The target is an AlpA family phage regulatory protein from Burkholderia.

Target sequence: MEVRSMATETADFITEKQALAKLGISRATLRKLVKAQQFAPRYQLSPGRVAFKVSEVEAWAESRRECV

Starting binder sequence: QEEEIRELEEDLEDFKEYREELRGYDEQLKRYYRRVLRRAGRGDGSREALEEAKRSYRDNKDEYRDNRQDLERVERKLERLEAELDS

This is the structural model for those sequences.
């Protein structure tokens, strides 16, 4: 039996604010991408708690590099 | 000038839509928090669930405040640019 730490689970998921800081893009840009369903999927970790999975944000960023 | 105004109007609409999303999350968080509190009052609650609910509530309020600040910033810039067009 293994108990995962909160720090490990926190590193797996980030808020929108953290995603903006990670990517260096504006909130306006991110809102447009989310509205168009062209960003990483959103997860509801508990009622009203929404986040992005870091690996999927990074995969999205990699796909944008090829298009730039 | 007019292109910049158009872009800002789109941003404003997007921020208003996100505001409505955050209001919906706030309603979900309020209901969840009340349930967690009721369980705790009966001695049937999880301390981790209560702390998580409190943290999520604070995170949502922070997101709402940040979005409101962006919304207000865009509104002020639009007012300034529209006034310049009318002069």
């Amino acid at each position: 039996m293994e108990v995962r730490s909160m720090a490990t689970e926190t590193a797996d998921f980030i808020t929108e604010k953290q995603a903006l800081a990670k990517l260096g893009i504006s909130r306006a840009t991110l809102r447009k991408l989310v509205k168009a369903q062209q960003f990483a999927p959103r997860y509801q970790l508990s009622p009203g708690r929404v986040a992005f999975k870091v690996s999927e944000v990074e995969a999205w960023a990699e796909s944008r590099r090829e298009c730039v | 000038q007019e292109e910049e105004i158009r872009e800002l109007e789109e941003d404003l609409e997007d921020f208003k839509e996100y505001r409505e999303e955050l209001r919906g999350y706030d309603e979900q968080l309020k209901r969840y928090y009340r349930r967690v509190l009721r369980r705790a009052g009966r001695g049937d609650g999880s301390r981790e669930a209560l702390e998580e609910a409190k943290r999520s509530y604070r995170d949502n309020k922070d997101e709402y405040r940040d979005n409101r600040q962006d919304l207000e910033r865009v509104e002020r810039k639009l007012e300034r640019l529209e006034a310049e067009l009318d002069s």

Every structure and outcome here is computed, so the verdicts reflect predictions and not measured affinities.

## Trial 1

How does the starting binder, our first template, respond to R35V+R55E+D59E?

Prediction: The variant scores above it and becomes the template. In the binder's second helix, D59 has no lasting contact with the target, whereas the longer E59 rests against target T15 and forms a salt bridge with target R49. R55E removes a positive charge near that arginine, though E55 only grazes it. Position 35 stays out of contact. The new bridge is a plausible source of the gain, but no mutation is tested alone.

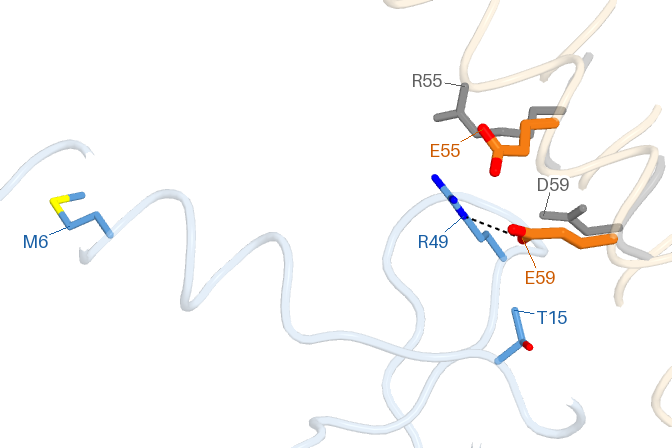
D59E and R55E near target M6, T15 and R49, with old side chains in gray, new ones in orange and target residues in blue. Dashes in these pictures mark polar contacts in a single prediction; the text counts only contacts that most of the models share.

## Trial 2

What happens with E10I+L29I+Y32H, all in the first helix?

Prediction: The set scores far below the template and is dropped. In the template, binder E10 brushes target K32, L29 brushes the target's P47–G48 loop, and Y32 lies against target P47. The variant cannot be placed reliably on the target. Histidine's smaller, more polar ring may cover proline poorly, though the cause is not isolated.

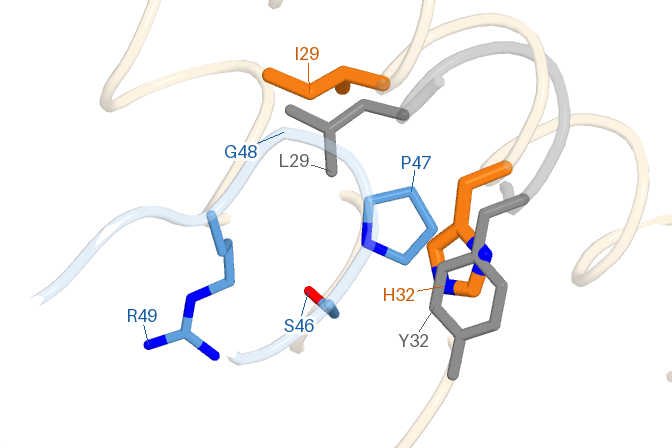
L29I and Y32H beside target S46, P47, G48 and R49.

## Trial 3

Is Y32R+E63R+D70E expected to help or hurt?

Prediction: It is expected to hurt badly, so the template stays. Binder E63 and D70 both form salt bridges with target R27, and E63 also hydrogen-bonds to the backbone of target K17. No dependable arrangement emerges for the variant. Arginine at 63 may be repelled by those basic residues, but the set also lengthens the acid at 70 and removes the ring against target P47.

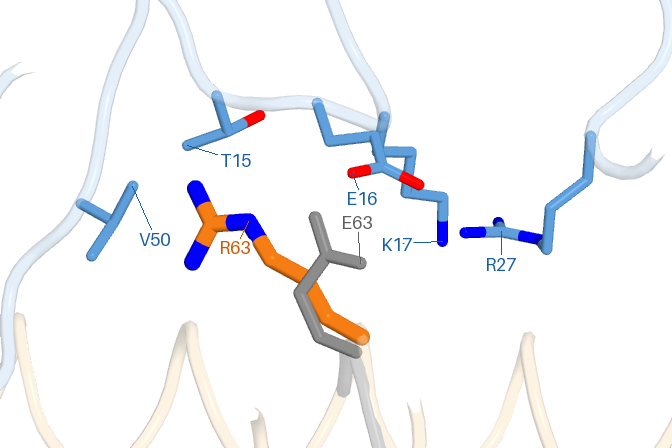
E63R overlaid on the template's pose, near target E16, K17 and R27.

## Trial 4

Where does D14W+Q28T+E63K land?

Prediction: It scores far below the template and is discarded. Binder D14 pairs with target K32 and K35, while Q28 hydrogen-bonds to target Q44 and the G48 backbone. The variant's position is too uncertain to read contacts from. Tryptophan may be too bulky among the lysines, threonine too short to reach the loop, and K63 unwelcome near target R27.

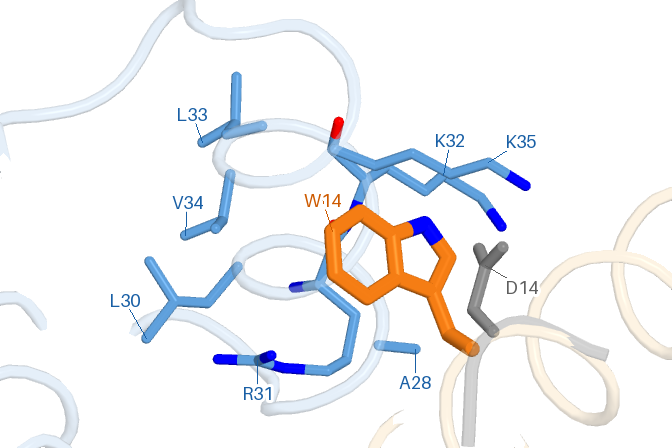
D14W overlaid on the template's pose, near target R31, K32 and K35.

## Trial 5

What about Y18F+Y25W+E63L?

Prediction: This combination is expected to hurt greatly and is not kept. Binder Y18 sits against target E16 and R31 and hydrogen-bonds to E16, while Y25 covers target G48 and V50. Phenylalanine lacks the hydroxyl for that bond, tryptophan needs more room, and L63 puts a greasy group among charges. Any of these could explain why the complex is no longer modelled convincingly.

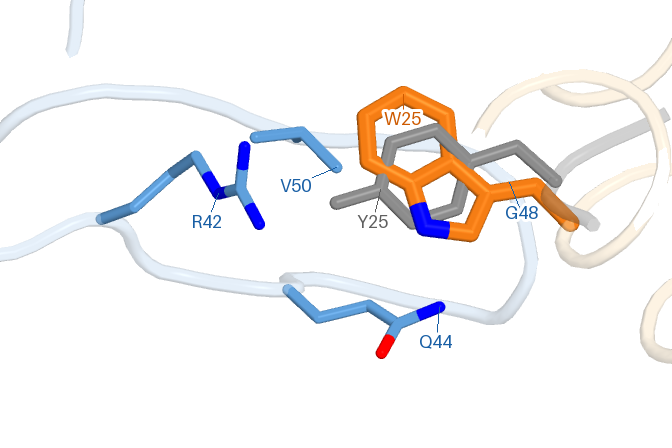
Y25W beside target R42, Q44, G48 and V50.

## Trial 6

How does E7I+Y25K+Q28R compare with the template?

Prediction: It scores far below, and the template stands. Binder E7 has no regular partner, but Y25 and Q28 both meet the target around G48. The variant finds no trustworthy placement. Flexible, positive side chains probably replace a flat ring and a neutral amide poorly, especially on a target already rich in arginine and lysine.

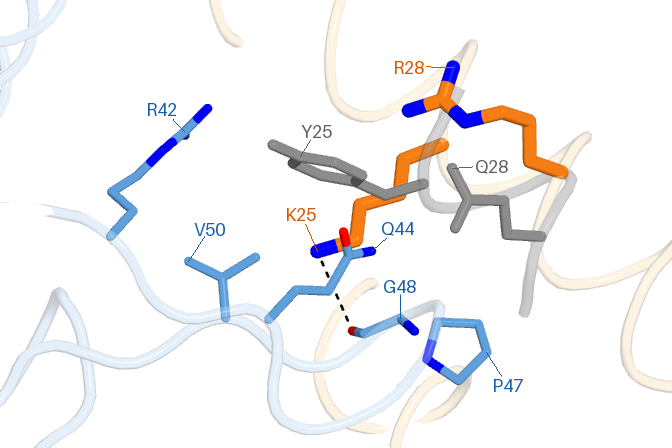
Y25K and Q28R near target R42, Q44, P47, G48 and V50.

## Trial 7

What does S56A do on its own?

Prediction: It scores above the template and is carried forward. Serine and alanine both nestle against target R49. Elsewhere, binder D66 comes to rest on target R27, and Q28 loses its hydrogen bond to target Q44. These shifts do not clearly explain the gain. Alanine favors helices more than serine does, so it may steady the second helix while staying small enough to fit.

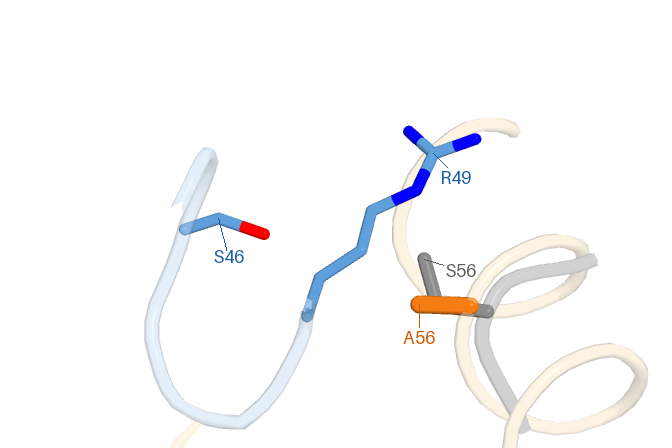
S56A next to target S46 and R49.

## Trial 8

How does the template take Y32I+D62N+E63D?

Prediction: The variant scores far below it and is set aside. Binder D62 has no persistent contact, Y32 covers target P47, and E63 reaches target R27 and the backbone of target E16 and K17. No credible complex is predicted after the change. Aspartate has less reach, and β-branched isoleucine is a poor mimic of tyrosine, but their effects cannot be separated.

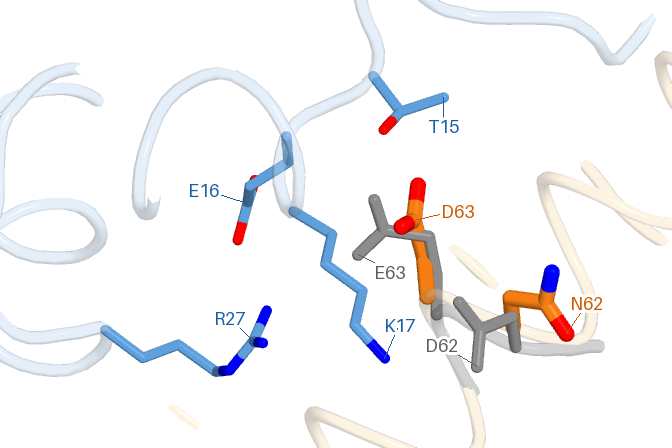
E63D and D62N overlaid on the template's pose, near target T15, E16, K17 and R27.

## Trial 9

What is the effect of D70G alone?

Prediction: It is expected to hurt severely and is rejected. Binder D70 forms a salt bridge with target R27, and with glycine there the binder has no reliable placement. The bridge may be an anchor, although glycine also tends to loosen helices. Either way, this single mutation is enough to undo the predicted complex.

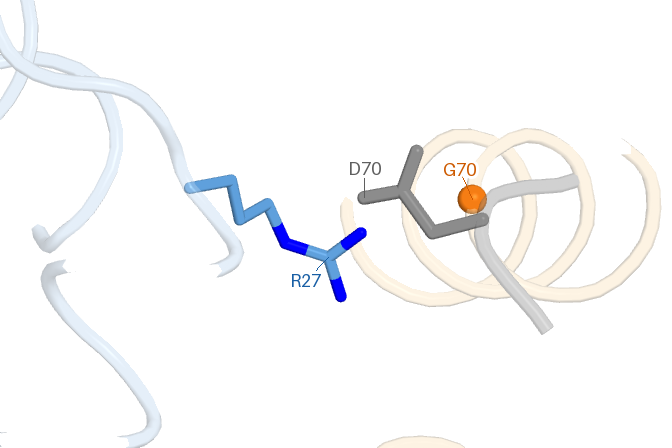
D70G opposite target R27.

## Trial 10

Does L29W change the picture?

Prediction: It scores level with the template, which is retained. Like leucine, tryptophan only skims target P47 and G48. Close contact with target R27 passes from binder D66 to D70. Position 29 seems to lie at the rim, where extra bulk fits without adding useful contact.

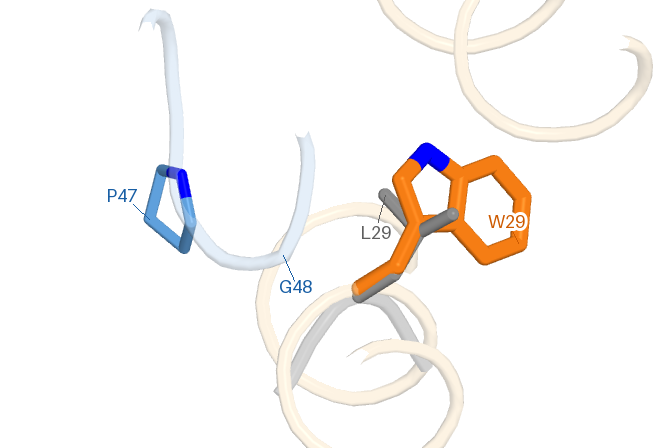
L29W beside target P47 and G48.

## Trial 11

What comes of D14N+L29I+E55R?

Prediction: The set scores above the template and replaces it. Binder N14 trades salt bridges with target K32 and K35 for a hydrogen bond to K35. I29 settles against target G48, and the restored R55 lies along target R49 despite their shared charge. Binder E52 gains contact with target S46. Meanwhile, the binder loses D11's bridge to target K32, Y18's packing against target E16 and N60's bond to the target G48 backbone.

Closer packing may outweigh the lost charge pairs, though no single mutation can take the credit. L29I also appeared in trial 2, which suggests that its companions caused the drop there.

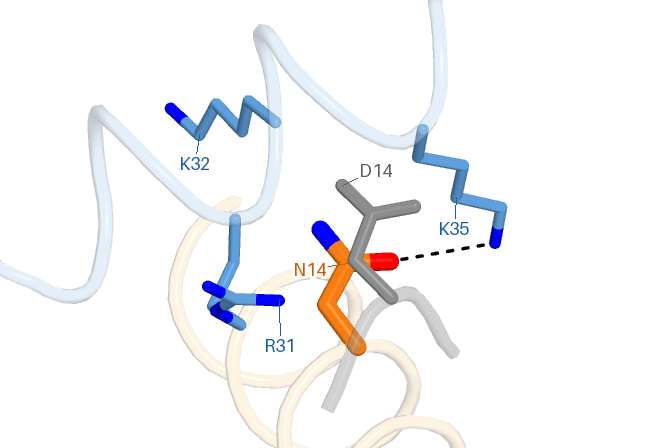
D14N near target R31, K32 and K35.

## Trial 12

How does E21Y+Q28I+E59K fare?

Prediction: It scores far below the template and goes no further. Binder E21 pairs with target R42, E59 pairs with target R49, and Q28 hydrogen-bonds to the target G48 backbone. None of the new side chains can reproduce those interactions, and lysine would face a positive charge. Together, these losses probably explain why the variant's placement is so uncertain.

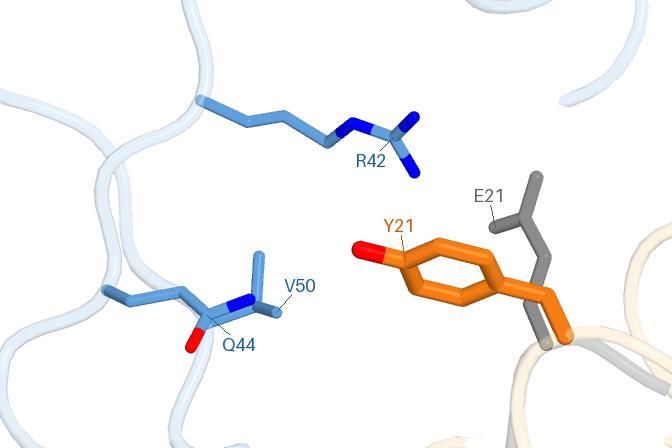
E21Y overlaid on the template's pose, near target R42, Q44 and V50.

## Trial 13

What if the only mutation is E17D?

Prediction: The variant scores about even with the template and is not adopted. Both acids form a salt bridge with target K35. The lysine's flexibility presumably lets it meet a partner of either length.

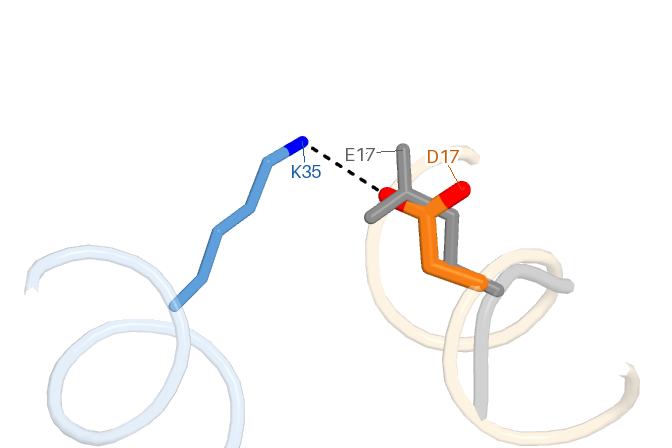
E17D facing target K35.

## Trial 14

And what of E13S+E17D+R55Q?

Prediction: It is expected neither to help nor to hurt much, so the template remains. Binder S13 gives up a salt bridge and just brushes target K35, but D17 keeps its own. Q55 lies against target R49 without arginine's repulsion, and binder D62 gains a bridge to target K17. The changes may offset one another, or each may matter little.

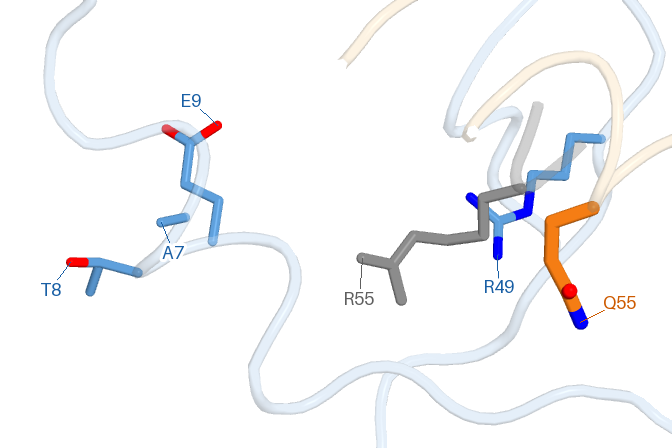
R55Q near target A7, T8, E9 and R49.

## Trial 15

Which way does E10Y+Y32L+E52Q move the design?

Prediction: It scores below the template and is left behind. Binder Y10 now leans on target K32, L32 still meets target P47, and Q28 regains its bond to target Q44. However, E52's salt bridge to target R49 and hydrogen bond to target S46 give way to a neutral hydrogen bond from Q52 to R49. That exchange may be the main cost, though leucine could also cover the proline less well.

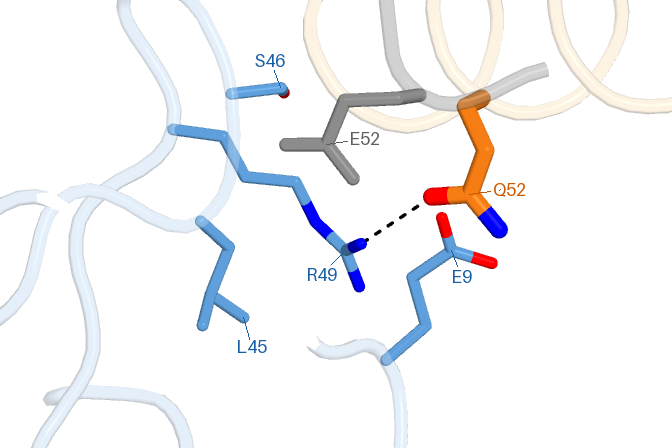
E52Q near target E9, L45, S46 and R49.

## Trial 16

Would E13D+F15L+R55M help or hurt?

Prediction: It is expected to hurt, and the template is unchanged. Binder F15 spans target R27, A28 and R31, while the smaller L15 misses R31. D13 no longer reaches target K35. M55 stays against target R49, but binder E52 stops packing there. New contacts from binder D11 and Y18 apparently fail to compensate. Since trial 14 tolerates changes at 13 and 55, the lost ring is the likeliest cause.

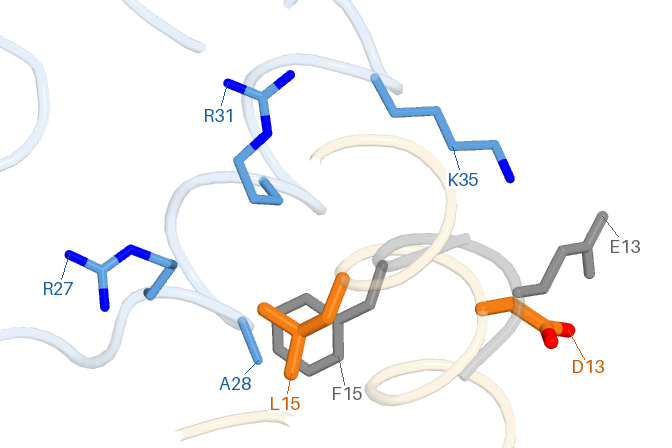
F15L and E13D near target R27, A28, R31 and K35.

## Trial 17

What follows from N14Q+R55N+D66E?

Prediction: The variant scores far below the template and is dropped. Binder Q14 rests on target K32 instead of hydrogen-bonding to K35, N55 loses touch with target R49, and F15 slips off target R31. Yet E66 forms salt bridges with target K17 and R27, and binder E21, Y25 and Q28 gain polar contacts. Lost packing may contribute, but the contacts do not explain so large a fall.

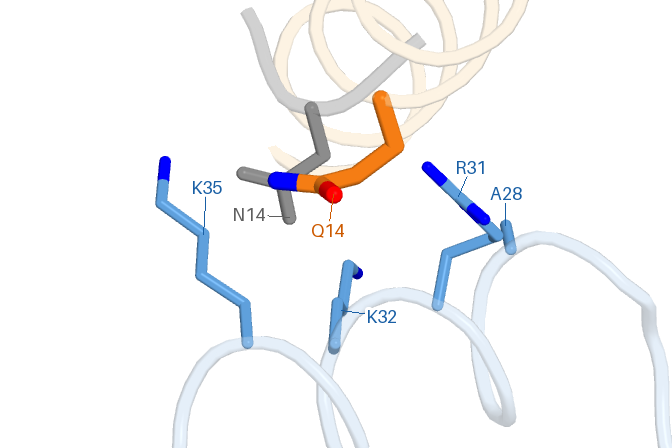
N14Q near target A28, R31, K32 and K35.

## Trial 18

How does D11V+N14Q+A56Y measure up?

Prediction: It scores far below the template and is not kept. Binder D11 lightly meets target A28 and K32, N14 bonds to target K35, and A56 sits against target R49. The variant cannot be positioned with confidence. Tyrosine may crowd a space suited to alanine, though N14Q, shared with trial 17, is also suspect.

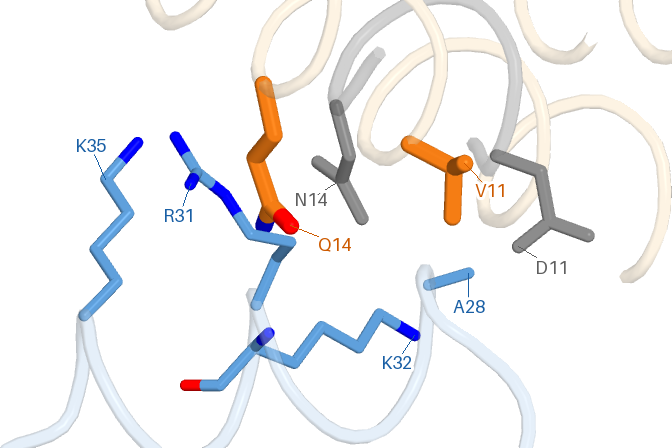
N14Q and D11V near target A28, R31, K32 and K35.

## Trial 19

What does E63N do by itself?

Prediction: It scores on a par with the template, which stays. In this template, binder E63 sits near the similarly negative target E16 and no longer bridges to target R27. Asparagine removes the repulsion but makes no lasting contact, and binder Y18 loses its hydrogen bond to target E16. These effects may cancel. The acid is dispensable here, so the earlier drops involving position 63 may reflect the replacements chosen, their companion mutations or the different template.

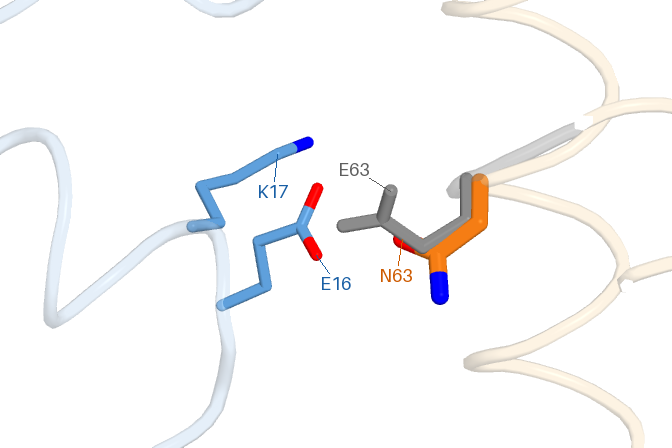
E63N beside target E16 and K17.

## What the predictions favor

The best design is the template from trial 11, carrying D14N+L29I+R35V+S56A+D59E, with position 55 back to arginine. It scores far above the starting binder, and its interface is predicted with confidence.

Final binder sequence: QEEEIRELEEDLENFKEYREELRGYDEQIKRYYRVVLRRAGRGDGSREALEEAKRAYRENKDEYRDNRQDLERVERKLERLEAELDS

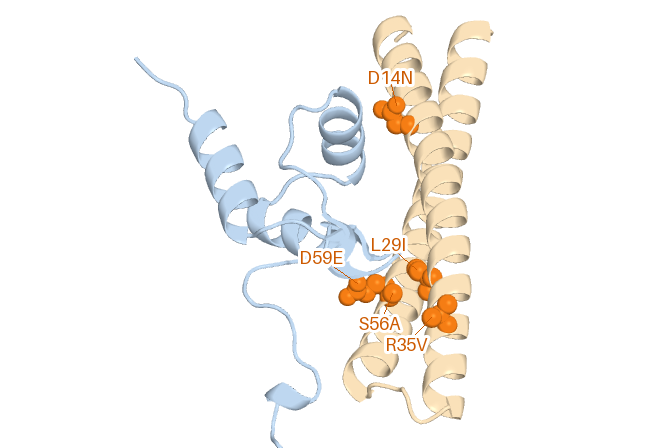
The final complex, with the target in pale blue, the binder in pale orange and side chains that differ from the start as orange spheres.

The predictions favor acids facing this target's positive residues. Binder D70 at target R27 has the clearest support, with D66 alongside reaching target K17. Binder E52 and E59 pair with target R49, and E21 with target R42. Target K35 accepts either glutamate or aspartate at binder position 17, and the best design adds E13 and a neutral N14 there.

Shape appears to matter too. The favored binder keeps F15 across target R27, A28 and R31, Y18 against target E16 and R31, Y25 over target G48 and V50, and Y32 on target P47. Binder Q28 bonds to the G48 backbone, I29 lies beside it, and a small alanine at 56 fits against target R49. Most of these preferences are inferred from combined mutations.

Binder positions 29, 55 and 63 allow some variety. The predictions argue against glycine at 70 and, less directly, against replacing the aromatic residues or Q28, lengthening N14, adding bulk at 56, or putting positive charges at 59 or 63.